Sequence changes in a nanobody directed against ribosomal protein bS20

The target was small ribosomal subunit protein bS20 from unclassified Candidatus Dependentiae.

Target sequence: MANTKSAKKNIRKSEQRRLVNASRRTAVKTSIKKVNVALEAGATKEVAEQLLRTVSAELGRAKSKGTIHRNAAARRMSRLAKKVAGAYATK

Starting nanobody, numbered sequentially along the chain: QVQLVESGGGLVQPGGSLRLSCAASRSISSFLAMGWYRQAPGKERESVASHFDDDLIGYADSVKGRFTISRDNAKNTVYLQMNSLKPEDTAVYYCTTIDRRTLTVSWGQGTQVTVSS

The two are predicted to dock like this:
Amino acid sequence: MANTKSAKKNIRKSEQRRLVNASRRTAVKTSIKKVNVALEAGATKEVAEQLLRTVSAELGRAKSKGTIHRNAAARRMSRLAKKVAGAYATK
Amino acid sequence: QVQLVESGGGLVQPGGSLRLSCAASRSISSFLAMGWYRQAPGKERESVASHFDDDLIGYADSVKGRFTISRDNAKNTVYLQMNSLKPEDTAVYYCTTIDRRTLTVSWGQGTQVTVSS
Repeated sequence: MANTKSAKKNIRKSEQRRLVNASRRTAVKTSIKKVNVALEAGATKEVAEQLLRTVSAELGRAKSKGTIHRNAAARRMSRLAKKVAGAYATK
Repeated sequence: QVQLVESGGGLVQPGGSLRLSCAASRSISSFLAMGWYRQAPGKERESVASHFDDDLIGYADSVKGRFTISRDNAKNTVYLQMNSLKPEDTAVYYCTTIDRRTLTVSWGQGTQVTVSS
């Protein structure tokens, strides 16, 4: 019986943590999608690079909060940066 | 989806000016971004100007100081003011938008700009 009150508190804390982590993953996903749609829409290099900096910030937050492993964050950032660079390379 | 209608293109002498308009079928507050790109015959498309919601504005280096993107929310219209036009600016100019909620890209039909003596 004493553990029932503690168990309810732990369930509520676990649920809150799950909701916050989902929000962080969504913010990362959205920031990456903004870069991709900007490239599709023909955005200027300056705009695409600023959006890329936003992705870097979101990935950094997700990494520091444990939502994404550091290696996954680095790989996503590197891949997206190469895509942006390639989109504006002189031919 | 959303309809975009470009207008204001035409034939102009070098050094002249044109203002392109892009009228949207919905409130421009519903767009995350609005912008212009151009394509000359036989060339790949080139980004010209972009305006993202948070007042993030960018221009291609080739048009900086000559072109200005702006918006009129009351008319649901985005503009491209083109000054000091050069023959190299000759192209079909396209308006683009990105929906704020769905992130769907929409493109207009294009308007021809010809800069020639």

All structures and effects on binding described here were computed, and none was tested by experiment.

(1) For the binder changes Phe52Trp/Ile98Leu, the predicted binding verdict was strongly unfavorable. In the starting design, Phe52 in CDR2 lay against target Ala38, Val47 and Leu51, while Ile98 in CDR3 met target Val37 and Ala41. The variant could not be placed reliably on the target. Both replacements were hydrophobic, which suggested a problem of size or shape, although neither could be blamed alone. The starting sequence remained the working design.

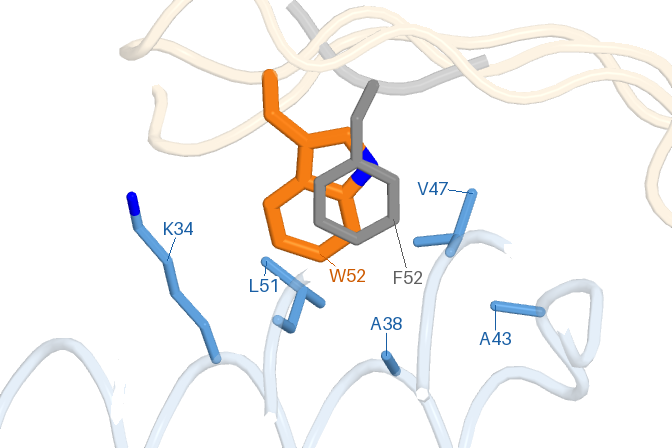
Binder change Phe52Trp, with the old side chain in gray, the new one in orange, and target Lys34, Ala38, Ala43, Val47 and Leu51 in blue. In every panel, a dashed line is a polar contact in that particular model; a bond that most other predictions lack is treated as absent in the text.

(2) The computed effect of Gly58Asp on affinity was highly detrimental. Gly58 in CDR2 had only grazed target Thr44, Glu46 and Val47, and with aspartate no dependable binding arrangement emerged. The new side chain probably lacked room, and its negative charge may also have repelled target Glu46. The change was discarded.

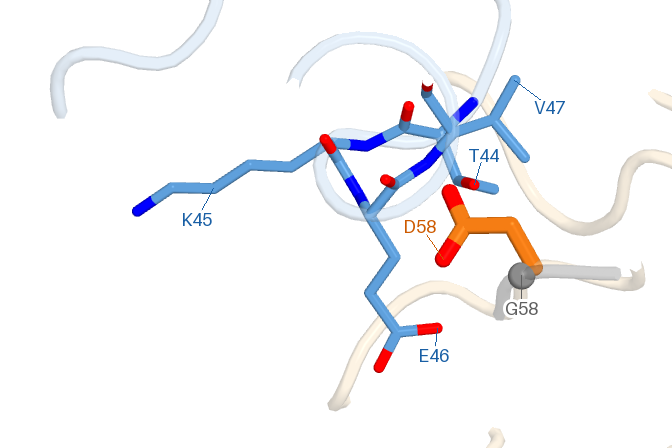
Gly58Asp superimposed on the earlier design's pose, with target Thr44, Lys45, Glu46 and Val47.

(3) After Gly58Ala/Thr96Trp, the predicted affinity was far lower than that of the working design. Thr96 in CDR3 had rested on target Ala41 and hydrogen-bonded to its backbone, whereas the variant had no well-defined position. Tryptophan replaced a small hydroxyl-bearing side chain with a bulky ring system, and alanine added a methyl group near target Thr44, Glu46 and Val47. Either could have crowded the interface, and neither was kept.

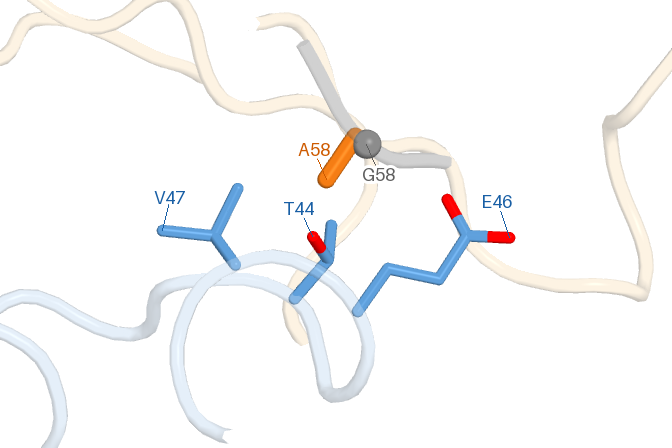
Gly58Ala overlaid on the earlier design's pose, beside target Thr44, Glu46 and Val47.

(4) For Leu32Tyr/Thr96Ile, modeled binding was lower. Tyrosine at CDR1 position 32 touched target Lys34, as leucine had. Ile96, having no hydroxyl, lost the hydrogen bond to target Ala41 and scarcely reached that residue. Binder Ser47 also lost its bond to the backbone of target Ala43 and its contact with Thr44, and binder Ser50 parted from Ala43. New contacts from binder Tyr37 to target Gly42 and from binder Phe52 to target Ala43 apparently did not compensate. The lost hydrogen bonds were a plausible cause, and the pair was rejected.

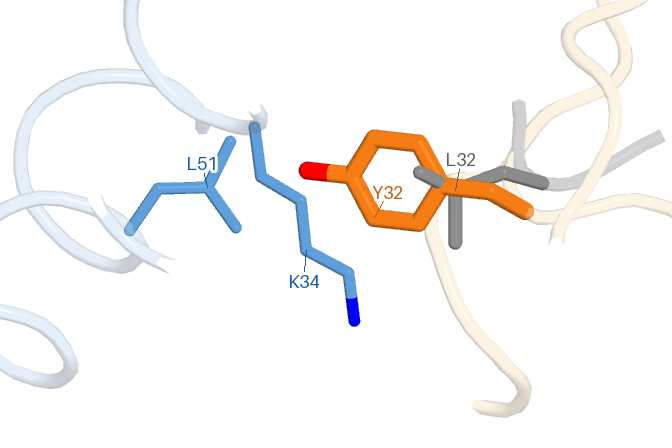
Leu32Tyr with target Lys34 and Leu51.

(5) With Gly58Ala/Val105Leu present, the binder's hold was expected to loosen greatly. Val105 in CDR3 had leaned on target Glu40 and Ala41, but the variant gave no trustworthy complex. As in variants 2 and 3, a side chain had been added at position 58, which strengthened the inference that space there was tight. A cost from the longer leucine could not be excluded, and the working design was unchanged.

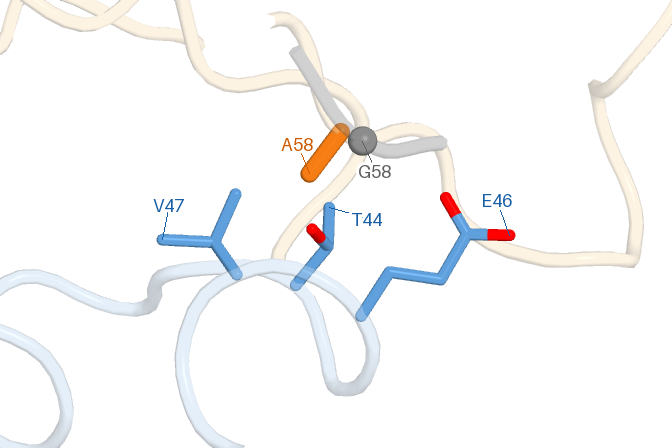
Gly58Ala in this variant, placed on the earlier design's pose near target Thr44, Glu46 and Val47.

(6) The computed verdict on Ser50Val/Phe52Met was strongly unfavorable. Ser50 in CDR2 had hydrogen-bonded to the backbone of target Thr44 and touched Ala43 and Val47. A valine side chain could not supply that bond, and methionine replaced the flat ring at position 52 with a flexible chain. No reliable pose was available to show which loss mattered, and both changes were dropped.

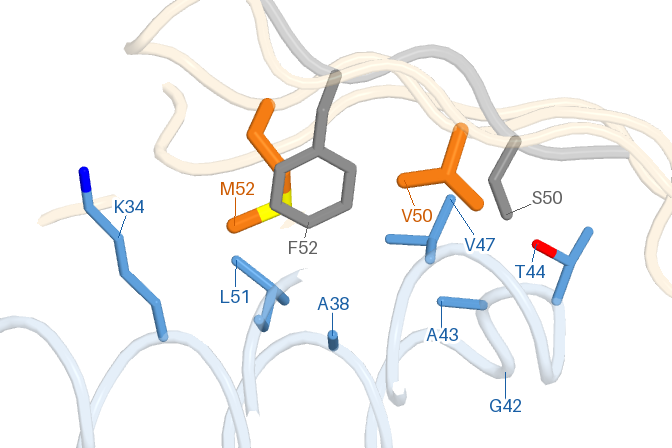
Ser50Val/Phe52Met with target residues including Ala38, Ala43, Thr44, Val47 and Leu51.

(7) The predicted effect of Leu56Asp on affinity was severely detrimental. Leu56 in CDR2 had covered target Val47 and Gln50, and without it the binder's placement became uncertain. A carboxylate is costly to strip of water beside a nonpolar group such as Val47, and nearby target Glu46 may have added repulsion. Leucine was retained.

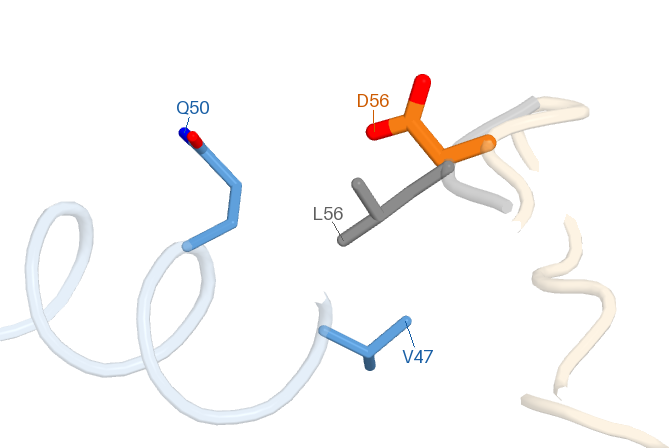
Leu56Asp superimposed on the earlier design's pose, with target Val47 and Gln50.

(8) After Phe52Tyr/Asp53Gly, both in CDR2, the modeled affinity was much higher. Tyr52 stayed against target Val47 and Leu51 but no longer met Ala38, and position 53 had no consistent target contact before or after. Elsewhere, binder Ile98 gained target Ala38 and binder Leu103 gained target Lys34, while binder Ser50 lost target Ala43. Glycine's flexibility, the removal of a charge or the added hydroxyl may have let CDR3 settle closer to the target helix. The contacts did not clearly account for so large a gain, and the credit could not be divided. This variant became the working design.

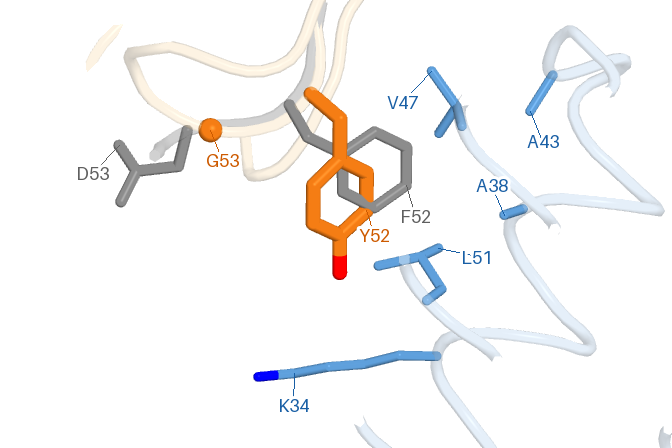
Phe52Tyr/Asp53Gly with target Lys34, Ala38, Ala43, Val47 and Leu51.

(9) For Tyr52Ile/Gly58Glu, predicted binding was far lower than for the new working design. The binder adopted a different pose, in which Ile52 touched target Ala74 and Glu58 formed salt bridges with target Arg75 and Arg79. Losing the ring over target Val47 and Leu51, or introducing an acid near target Glu46, probably disfavored the original site. Despite the new charge pairs, the variant was set aside.

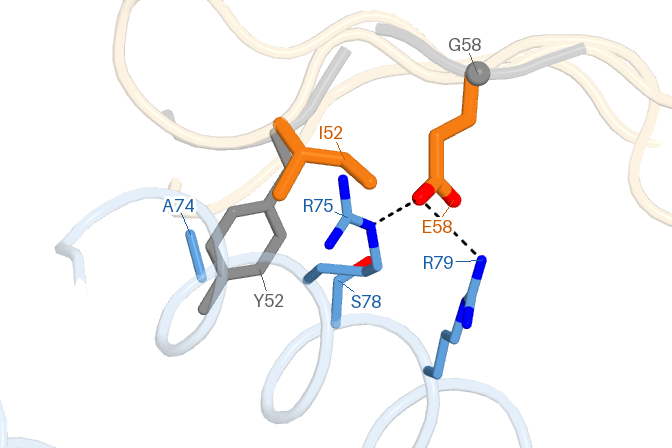
Tyr52Ile/Gly58Glu, with the old binder laid onto the new pose beside target Ala74, Arg75, Ser78 and Arg79.

(10) With Ile98Tyr/Leu103Met in CDR3, the hold on the target was predicted to weaken sharply. Ile98 had spanned target Val37, Ala38 and Ala41, but tyrosine reached only Val37. Leu103 had lain along target Lys33, Lys34 and Val37, whereas methionine merely brushed Glu40. Binder Leu32 lost target Lys34, and framework Arg45 lost its bonds to the backbone of target Leu39 and Glu40. Although binder Ser47 and Ser50 gained hydrogen bonds to target Thr44, the fit along the helix appeared to have suffered. Neither change was adopted.

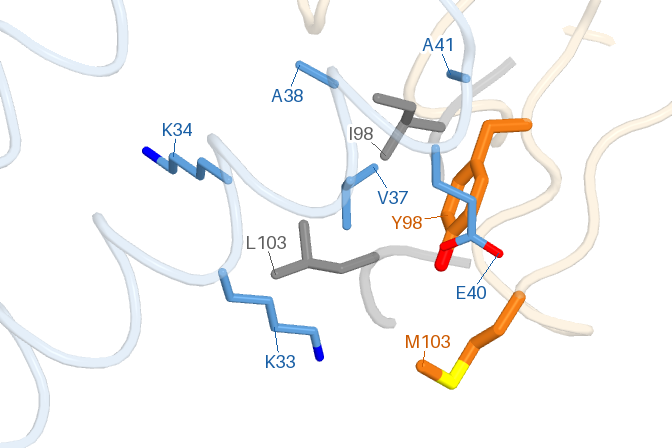
Ile98Tyr/Leu103Met with target Lys33, Lys34, Val37, Ala38, Glu40 and Ala41.

(11) For Leu103His alone, the modeled verdict was strongly unfavorable. The variant yielded no well-supported complex. Leucine had probably matched target Val37 and the hydrocarbon stems of Lys33 and Lys34 better than a flat, polar imidazole could. Leu103 stayed in the working design.

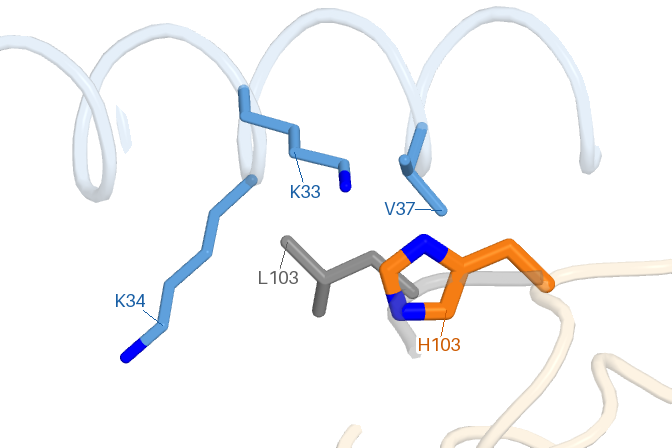
Leu103His with target Lys33, Lys34 and Val37.

(12) The expected effect of Leu56Phe/Leu103Ile on affinity was detrimental. Phe56 kept target Val47 and Gln50 and added Glu46, while Ile103 retained target Lys33, Lys34 and Val37. Binder Ser50 also came against target Thr44, and the backbone of binder Thr102 hydrogen-bonded to target Lys33. These contacts did not explain the decline, and the variant was not carried forward.

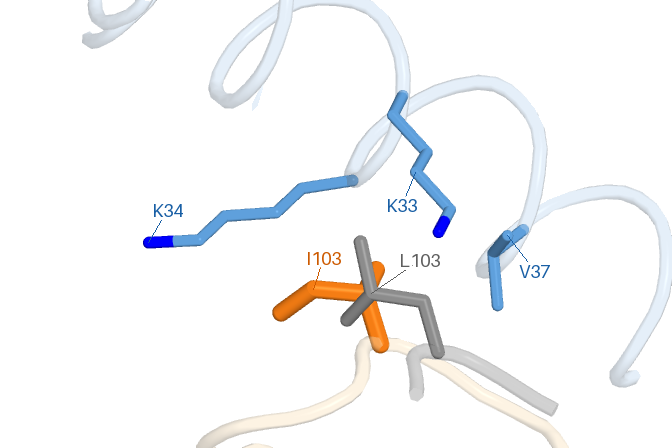
Leu103Ile with target Lys33, Lys34 and Val37.

(13) After Ala33Tyr, the predicted affinity was higher. Ala33 in the binder's CDR1 had made no lasting contact, whereas tyrosine reached target Ala41 at the end of the helix and Ala43 in the following loop. Binder Ser50 gained contact with target Thr44, and binder Leu103 lost target Val37. The ring most likely filled vacant space over the two small, nonpolar alanines. Because the change was made alone, the gain could be assigned to it, and it joined the working design.

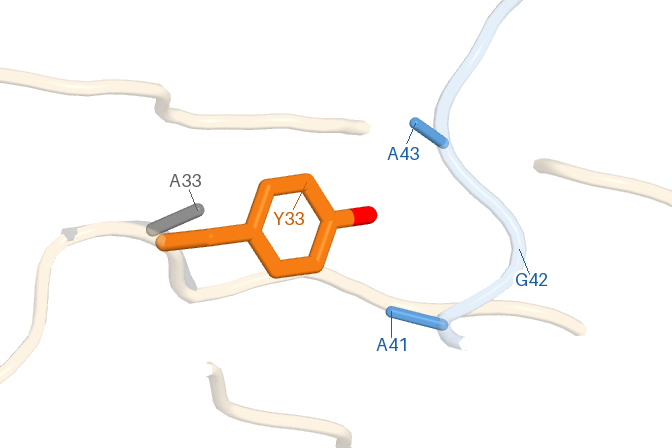
Ala33Tyr with target Ala41, Gly42 and Ala43.

(14) For Ser50Phe, computed binding was much lower. Serine had fitted against target Thr44 and Val47 and bonded to the Thr44 backbone, while the phenylalanine variant could not be positioned with confidence. The change removed the hydroxyl and probably forced a large ring into a narrow space, consistent with the result for valine in variant 6. Serine was kept.

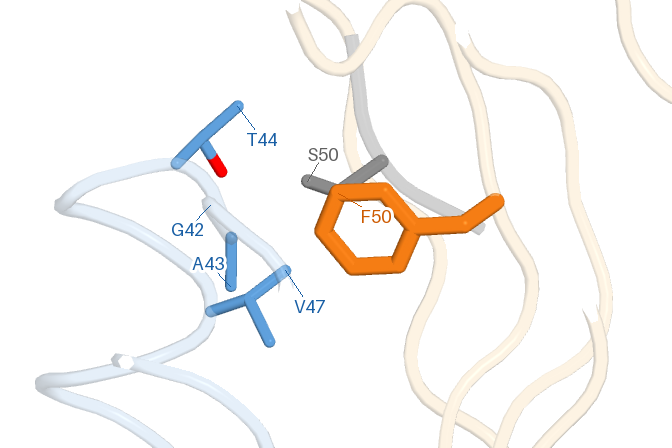
Ser50Phe with target Gly42, Ala43, Thr44 and Val47.

(15) With Tyr52Trp/Leu103Val present, the binder's grip was expected to loosen greatly. Tyr52 had engaged target Val47 and Leu51, and Leu103 target Lys33 and Lys34, but no credible arrangement was found for the variant. Tryptophan may have been too large, as suspected in variant 1, or valine too short to reach the lysines. The pair was discarded.

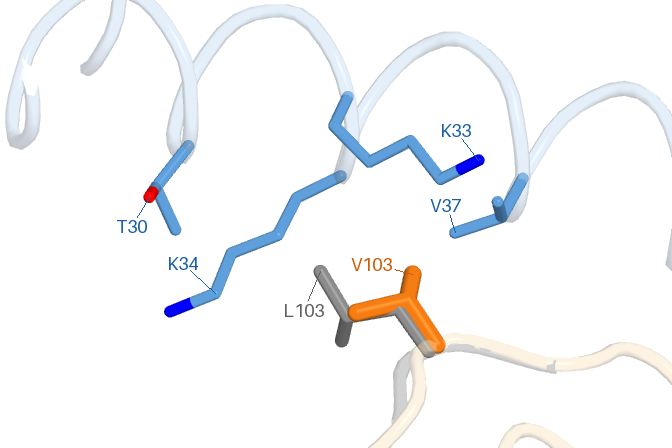
Leu103Val overlaid on the earlier design's pose, with target Thr30, Lys33, Lys34 and Val37.

(16) The predicted verdict on Val105Ile was essentially neutral. Isoleucine met target Val37, Glu40 and Ala41, just as valine did in the working design. Both side chains branch at the beta carbon, and the extra carbon seemed to be accommodated without reaching anything new. Valine remained in place.

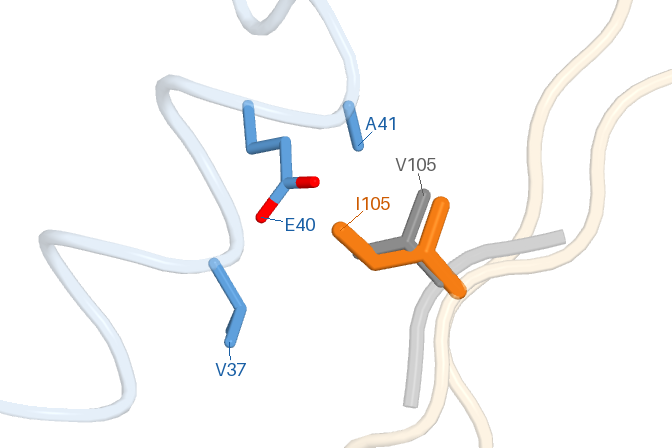
Val105Ile with target Val37, Glu40 and Ala41.

(17) The modeled effect of Tyr33Trp/Ser50Leu on affinity was highly detrimental. Binder Trp33 kept target Ala43 but exchanged Ala41 for Ala38 and Val47. Leu50 touched target Ala43, Thr44 and Val47 without serine's hydrogen bond. Binder Tyr37 gained contacts with target Ala41 and Gly42, including a bond to the Ala41 backbone. However, binder Arg45 lost its bonds to the backbone of target Leu39 and Glu40, as did binder Ser47 with target Ala43. The combined bulk plausibly disturbed this polar network, and the variant was rejected.

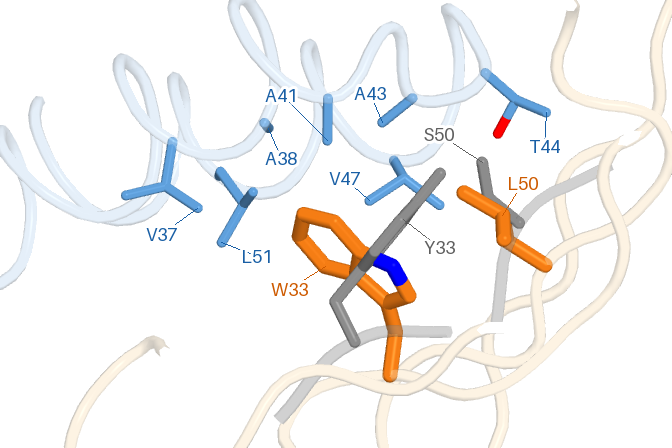
Tyr33Trp/Ser50Leu with target residues including Ala38, Ala41, Ala43, Thr44 and Val47.

The best design overall was variant 13, which carried Ala33Tyr/Phe52Tyr/Asp53Gly. It was predicted to bind far better than the starting nanobody, and its interface was modeled with confidence.

Final sequence: QVQLVESGGGLVQPGGSLRLSCAASRSISSFLYMGWYRQAPGKERESVASHYGDDLIGYADSVKGRFTISRDNAKNTVYLQMNSLKPEDTAVYYCTTIDRRTLTVSWGQGTQVTVSS

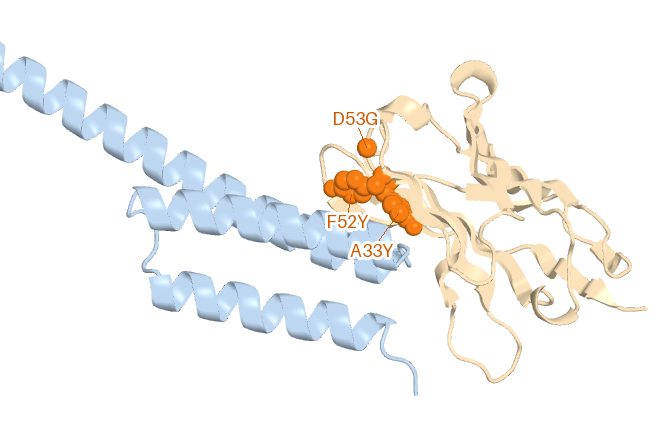
The whole final complex, with the target in pale blue, the binder in pale orange and the side chains that differ from the start as orange spheres.

The predictions favored a binder that laid closely fitting, largely nonpolar side chains on the two target helices flanking the Gly42 to Thr44 loop. On the first helix, binder Leu32, Ile98, Leu103 and Val105 covered the face running from target Lys33 to Ala41, with isoleucine tolerated at position 105. Binder Tyr33 added coverage of target Ala41 and Ala43. On the second helix, binder Tyr52 and Leu56 covered target Val47, Gln50 and Leu51. Position 52 did best with a single aromatic ring, particularly tyrosine accompanied by Gly53.

Around the loop, the models favored hydrogen bonds to the target backbone, supplied by the small hydroxyl-bearing binder residues Ser47, Ser50 and Thr96 and by Arg45. Framework Glu44 and Lys64 added salt bridges to target Lys91 and Glu46, respectively, although no framework position was varied.

The predictions argued against replacing binder Gly58, putting larger nonpolar residues at positions 50 or 96, and introducing aspartate at 56 or histidine at 103. Tryptophan at 33 or 52 and replacements of Ile98 also fared poorly, though these, like the changes at 96, were seen only in combination. Added bulk was favored where it appeared to fill empty space and left the hydrogen bonds to the target backbone intact.